Scientist: How does a binder grip a site where greasy side chains lie among charged groups and backbone that needs hydrogen-bond partners? That is the problem posed by these helices and loops of the flagellar biosynthesis repressor FlbT, from Sphingomonas sp. Leaf231.

The target is: MLRISLADGERIIVNGAVLRSVGRSCFDVETQTALLRGRDVMRTEEADTPARRLYFACMMAYIEPERAHFHRVTIAGLAGELYAVLARPDIRRCCFSVMEHASDTKYYKALVECRKLIQYEGEILGRVRQDTAEDPLP

The starting nanobody, numbered sequentially along its chain, is: QVQLVESGGALVQPGGSLRLSCAASGFSSPPYGARWYRQAPGKEREWVAGMIVSADIKSYEDSVKGRFTISRDDARNTVYLQMNSLKPEDTAVYYCNVLEGREYWGQGTQVTVSS

In silico complex, binder last:
């Protein structure tokens, strides 16, 4: 069981529908469903690096369960390509963890691992200047 | 032993061009990413350009966009920085850098842009 609290005006995506809380809301999620807060959605144009493309594929598997088998093939391909060209052991483990989580249909956990890969690429590409405190979700 | 050796730094006039080289040796496989930094006298070292080598994805500091190009020669395991339309504010020691488990730095090469 997952309990979700939303502040006034906070948005959430539930099975592709965008909901905005009016006033403070609290819900128990009694059945499995795809949930993604708006800040964790990656737009197509943002998927411009190997790690970001992997994140995008995992996100699509999470929010489009009816097409999950297609997305799983994409995830395996992208994660495998990254694994083959990375040398740093902890970053290689992230790629393996993404594949494990995706094969176990734990796409949200796969997204969390993808953020570590995106952080690594950001250090190379000058997009991340220091560690920043981010919200613990998606 | 891992080594990065920069070369190609020189004294040039404003508007001129230079190509810096960074020869890498001692890596068991090609690095995933490569970066160029520069340090002007009395200033902190700053990131200039970076690339994800396998995907040929490149990024640049705003002040050098359109003027500088990072690239790599896989056969020679060498990373380049092509610098065009050089300005006096580009005067600095330029360092190549690889982030693979730890940071590896070259010794630097001096670029001076002066009339």
């Amino acid at each position: 069981m997952l309990r979700i609290s939303l502040a006034d005006g906070e948005r959430i995506i539930v099975n592709g529908a965008v909901l905005r809380s009016v006033g403070r809301s609290c819900f128990d999620v009694e059945t499995q469903t795809a949930l993604l807060r708006g800040r964790d959605v990656m737009r197509t144009e943002e998927a411009d690096t190997p790690a970001r493309r992997l994140y995008f594929a995992c996100m699509m598997a999470y929010i489009e369960p009816e097409r999950a088998h297609f997305h799983r093939v994409t995830i395996a391909g992208l994660a495998g390509e990254l694994y083959a060209v990375l040398a740093r052991p902890d970053i290689r483990r992230c790629c393996f963890s993404v594949m494990e989580h995706a094969s176990d249909t734990k796409y949200y956990k796969a997204l969390v691992e993808c953020r570590k890969l995106i952080q690594y690429e950001g250090e190379i590409l000058g997009r991340v200047r220091q560690d920043t405190a981010e919200d613990p979700l998606p | 032993q891992v080594q990065l050796v920069e070369s190609g730094g020189a004294l040039v006039q404003p508007g001129g061009s230079l190509r810096l080289s960074c020869a890498a040796s001692g890596f068991s496989s090609p690095p995933y990413g490569a970066r160029w930094y520069r340090q002007a006298p009395g200033k902190e070292r700053e990131w200039v350009a970076g690339m994800i080598v396998s995907a040929d994805i490149k990024s640049y500091e705003d002040s050098v966009k359109g003027r500088f190009t990072i690239s790599r020669d896989d056969a020679r395991n060498t990373v380049y920085l092509q610098m065009n339309s050089l300005k006096p504010e580009d005067t600095a020691v330029y360092y190549c850098n690889v982030l693979e488990g730890r940071e590896y730095w070259g010794q630097g090469t001096q670029v001076t842009v002066s009339s």

Colleague: Every structure and binding outcome here is computed, and none is measured. In the starting model, binder Y32 nestles among target L82, V85, L86, Y120, E121 and I124. Binder R35, W47 and S59 hydrogen-bond to the backbone of target E123, I124 and L125, respectively.

Scientist: If G101Y in CDR3 is the only change, does binding stay the same?

Colleague: No, it is predicted to increase. The glycine only grazes target R88, while the tyrosine brushes both R88 and P89, and the backbone of binder E100 gains a hydrogen bond to R88. Replacing a flexible glycine may steady the loop. This variant becomes the current lead.

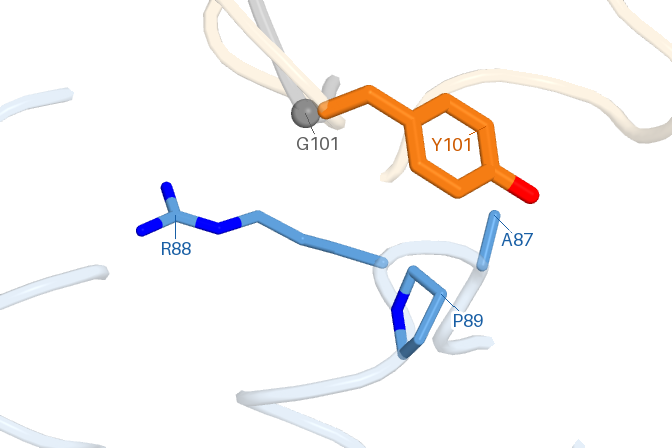
G101Y beside target A87, R88 and P89, with the old side chain gray, the new one orange and target residues blue. Only one of the repeated predictions is pictured each time, with dashes for its possible hydrogen bonds; only those that persist from model to model count as bonds in the text.

Scientist: After L99Y in CDR3, does the nanobody bind more or less avidly?

Colleague: Less avidly, the prediction suggests. Leucine rests against target Y120 and E123. Tyrosine keeps the backbone hydrogen bond to Y120 but leans on target R88 instead, and binder E100 loses its bond to that arginine. The larger ring probably fits less well beside the helix.

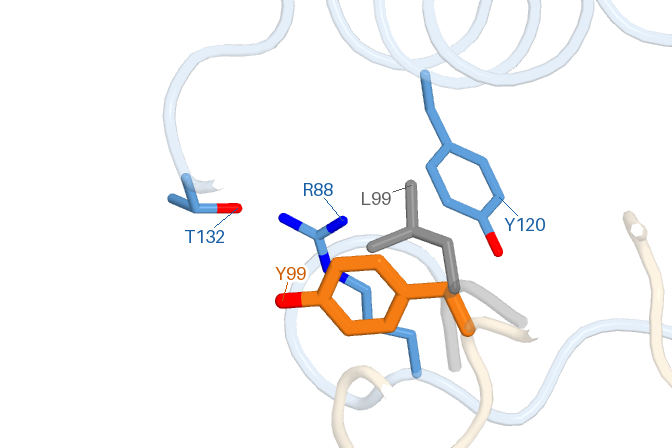
L99Y with target R88, Y120 and T132, the old binder overlaid on the new pose.

Scientist: How does predicted affinity change with G50D in CDR2?

Colleague: It falls sharply. The glycine lies just within reach of target I124 and L125, and with aspartate no reliable complex emerges. Forcing a charged side chain against those hydrophobic residues is probably costly.

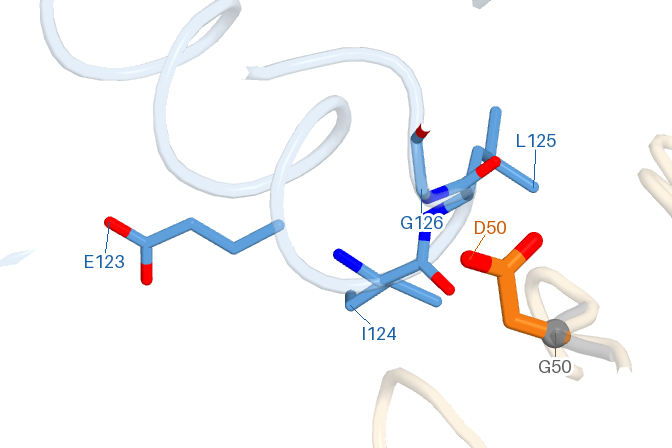
G50D placed on the earlier pose, with target E123, I124, L125 and G126.

Scientist: With E100S in CDR3 as the only difference from the current lead, is binding unchanged?

Colleague: No, it is expected to increase. Glutamate hydrogen-bonds to target Y120 and, through its backbone, to R88. Serine gives up the former and bonds backbone to backbone with R88. Binder I52 and L99 now reach target I124, and binder R45 meets target L137, although L99 loses its bond to Y120 and its contact with target E123. The smaller residue may let the surfaces settle together. The current lead now carries G101Y and E100S.

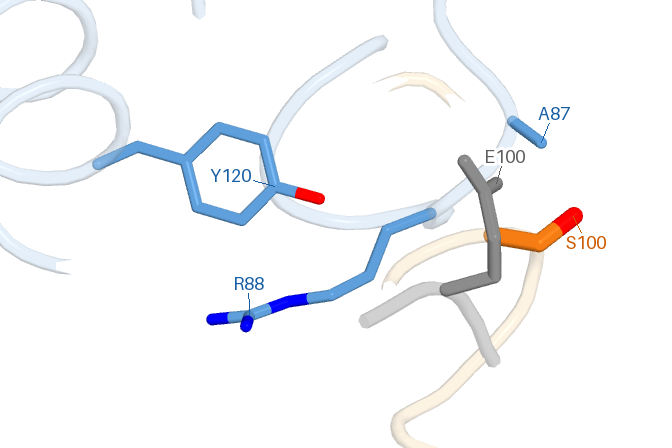
E100S with target A87, R88 and Y120.

Scientist: Is binding more or less avid after G33L in CDR1?

Colleague: Far less avid, by prediction. The glycine skims target I124, and the leucine variant has no dependable docking arrangement. Leucine suits a greasy neighbour chemically, so lack of room is the likelier problem.

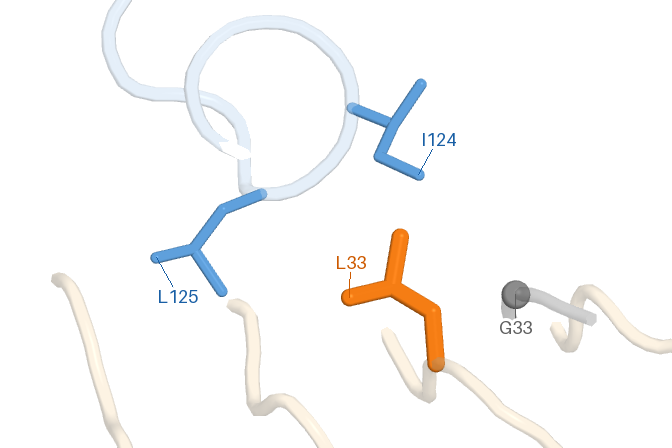
G33L with target I124 and L125.

Scientist: What does I52Q in CDR2 do to predicted affinity?

Colleague: It drops steeply. Isoleucine lies against target E121, I124 and L125, whereas the glutamine variant cannot be placed with confidence. A polar amide is presumably a poor cover for this largely nonpolar patch.

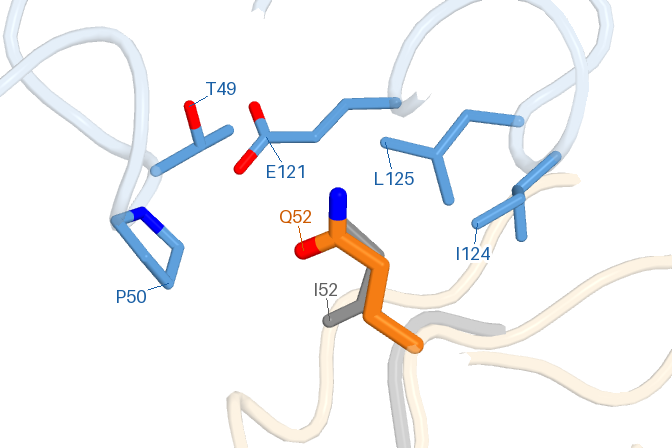
I52Q placed on the earlier pose, with target T49, P50, E121, I124 and L125.

Scientist: If R35S in CDR1 is the sole swap, does binding hold?

Colleague: No, modelled binding decreases greatly. Arginine hydrogen-bonds to the backbone of target E123 and presses against I124. With serine, the nanobody docks differently and this position meets target A84. Serine is probably too short to supply the original anchor.

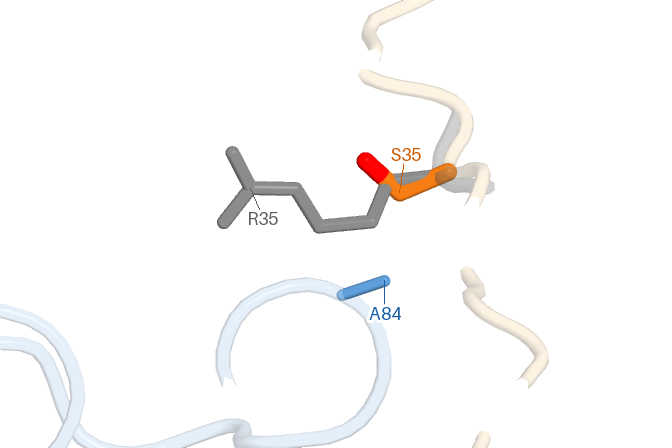
R35S with target A84, the old binder overlaid on the new pose.

Scientist: After E103N in CDR3, is the grip tighter or looser?

Colleague: Looser, in the prediction. Glutamate has no persistent partner, while asparagine engages target D131 through D135 with hydrogen bonds and packing, and binder Y37 and W47 pick up target Q130. However, binder R35 loses its bond to target E123, binder R45 leaves target L137, and binder I52 leaves target I124. Contacts with the target's tail apparently do not repay those losses.

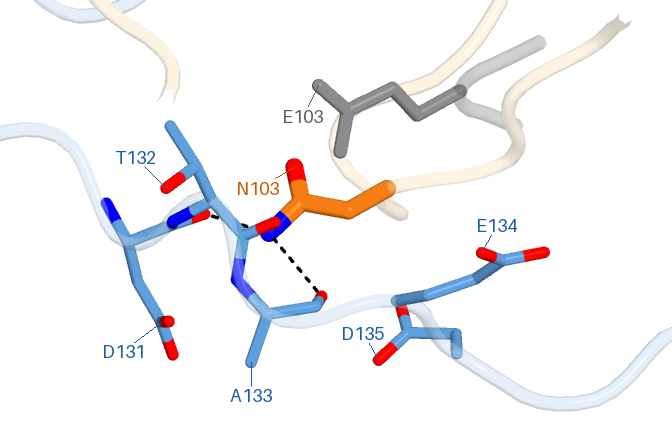
E103N with target D131 through D135, the old binder overlaid on the new pose.

Scientist: Describe the change in predicted affinity from L99E in CDR3.

Colleague: It falls. Leucine covers target Y120 and I124. Glutamate still touches Y120, hydrogen-bonds to it and forms a salt bridge with target R88, but it leaves I124, and binder R45 parts from target L137. Together with L99Y, this suggests that an aliphatic fit against the helix matters more than reaching R88.

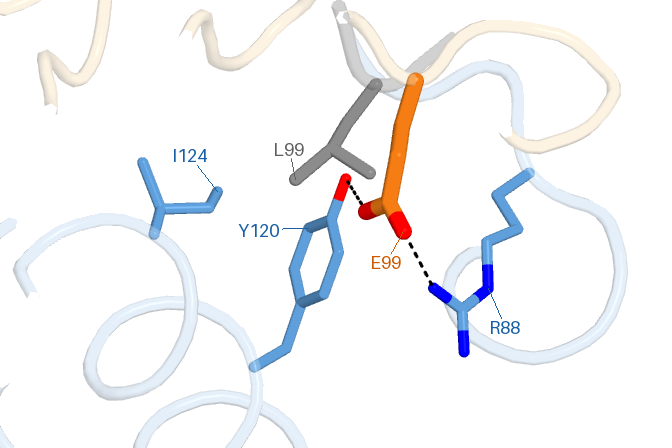
L99E with target R88, Y120 and I124.

Scientist: Does binding stay level if only I57Y, in CDR2, is added to the current lead?

Colleague: No, a large decrease is predicted. Isoleucine sits against target T49 and L125, and tyrosine yields no convincing complex. Its long, rigid side chain may not fit that space.

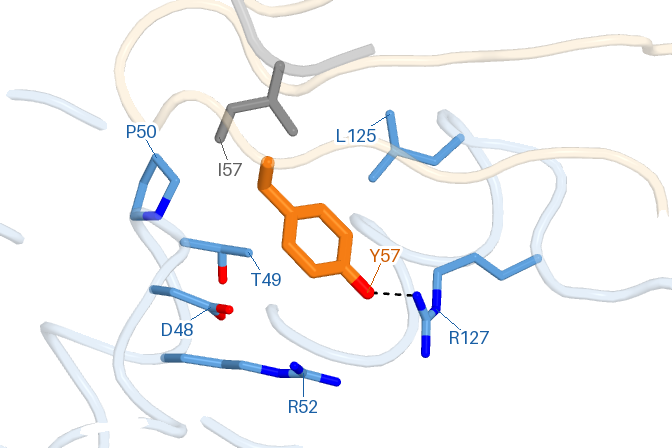
I57Y with target D48, T49, P50, R52, L125 and R127.

Scientist: Does the nanobody bind more or less avidly with R35P in CDR1?

Colleague: Less avidly, as modelled. Proline keeps the contact with target I124 but cannot donate arginine's hydrogen bond to the E123 backbone. Binder I52 gains target P50, while binder S54 loses target V85. Both replacements for R35 lack the E123 bond, which suggests that it matters.

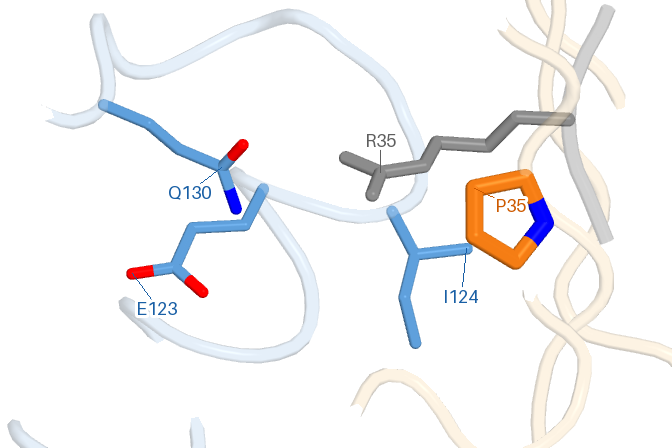
R35P with target E123, I124 and Q130.

Scientist: How does predicted affinity respond to S59T in CDR2?

Colleague: It holds about steady. Both residues carry a hydroxyl, touch target L125 and hydrogen-bond to its backbone. Binder I52 slips off target I124 at little apparent cost. With no clear gain, the current lead keeps serine.

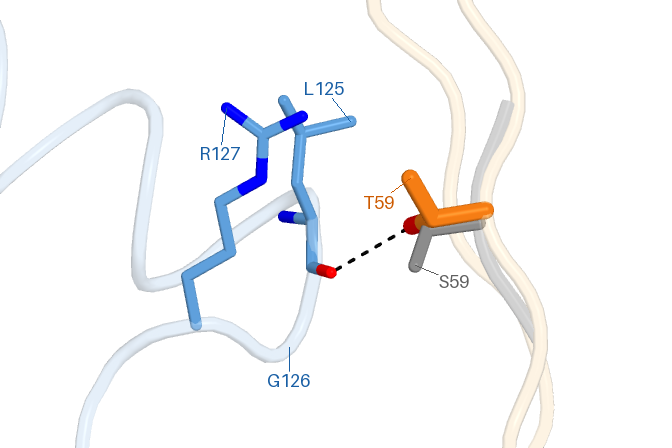
S59T with target L125, G126 and R127.

Scientist: If S54K in CDR2 is the only difference, is binding the same?

Colleague: No, it is computed to decrease. Serine and lysine both rest on target V85, so the contacts do not explain the loss. A charge beside valine may be unwelcome.

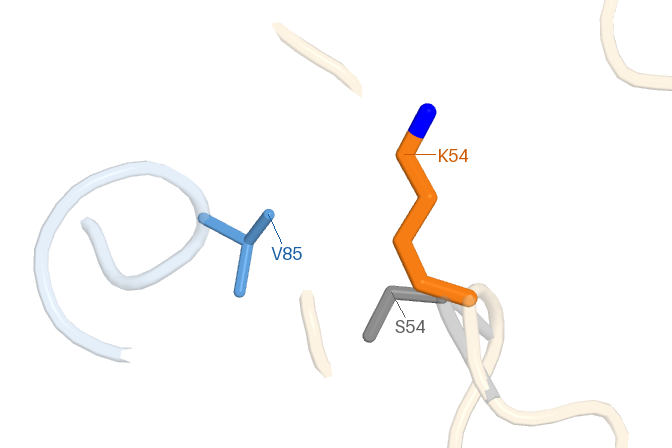
S54K with target V85.

Scientist: After G50V in CDR2, is binding stronger or weaker?

Colleague: Much weaker, according to the prediction. Glycine's light touch on target I124 and L125 gives way to an uncertain binding geometry. Since nonpolar valine and charged aspartate both fare badly, crowding is a likelier cause than charge alone.

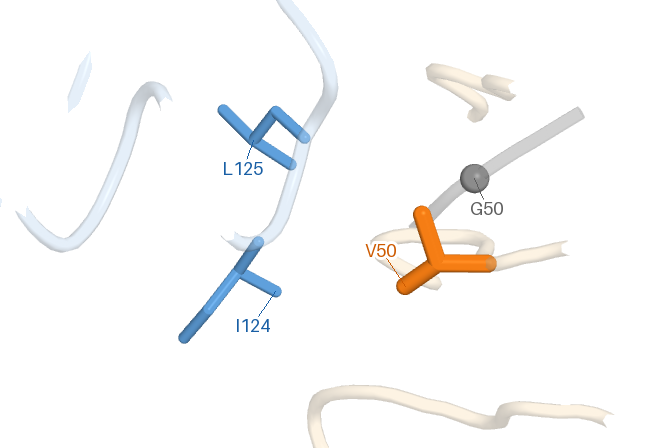
G50V with target I124 and L125.

Scientist: What happens to predicted affinity with R102G in CDR3?

Colleague: It falls a long way. Arginine makes no lasting contact and glycine merely brushes target A87, so the contacts offer little explanation. Added flexibility might unsettle the loop.

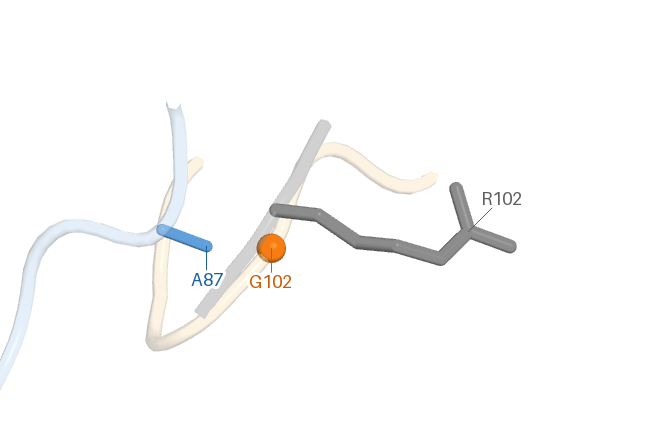
R102G with target A87, the old binder overlaid on the new pose.

Scientist: Which design comes out best overall?

Colleague: The one carrying G101Y and E100S. Its predicted binding is far better than the starting design's, with moderate confidence in the interface. Its sequence is: QVQLVESGGALVQPGGSLRLSCAASGFSSPPYGARWYRQAPGKEREWVAGMIVSADIKSYEDSVKGRFTISRDDARNTVYLQMNSLKPEDTAVYYCNVLSYREYWGQGTQVTVSS

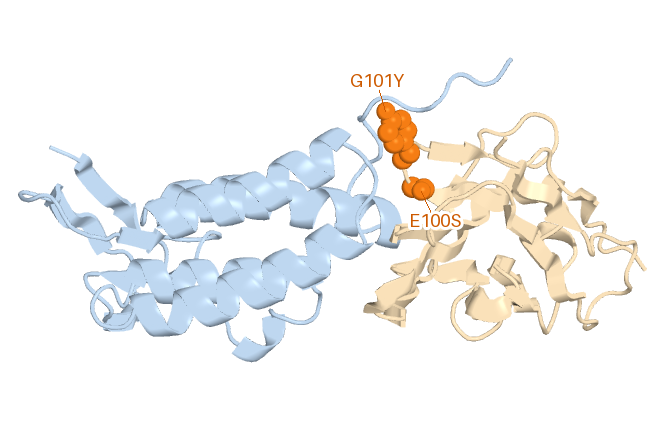
The whole final complex, with the target pale blue, the binder pale orange and the side chains from G101Y and E100S as orange spheres.

Scientist: So what does this target want from a binder?

Colleague: The predictions favor close hydrophobic cover around target Y120, I124 and L125, supplied by the binder's aromatic Y32 and W47 and aliphatic I52, I57 and L99. They also favor hydrogen bonds to the target backbone there, from binder R35, W47 and a small hydroxyl residue at 59. In CDR3, S100 bonds to target R88 and Y101 rests on target P89, while framework R45 and W105 meet target L137.

On the binder, the models favor keeping glycine at 33 and 50, along with S54, R102 and E103. They argue against an amide at 52, tyrosine at 57 or 99, and trading central contacts for a salt bridge or extra bonds to the tail.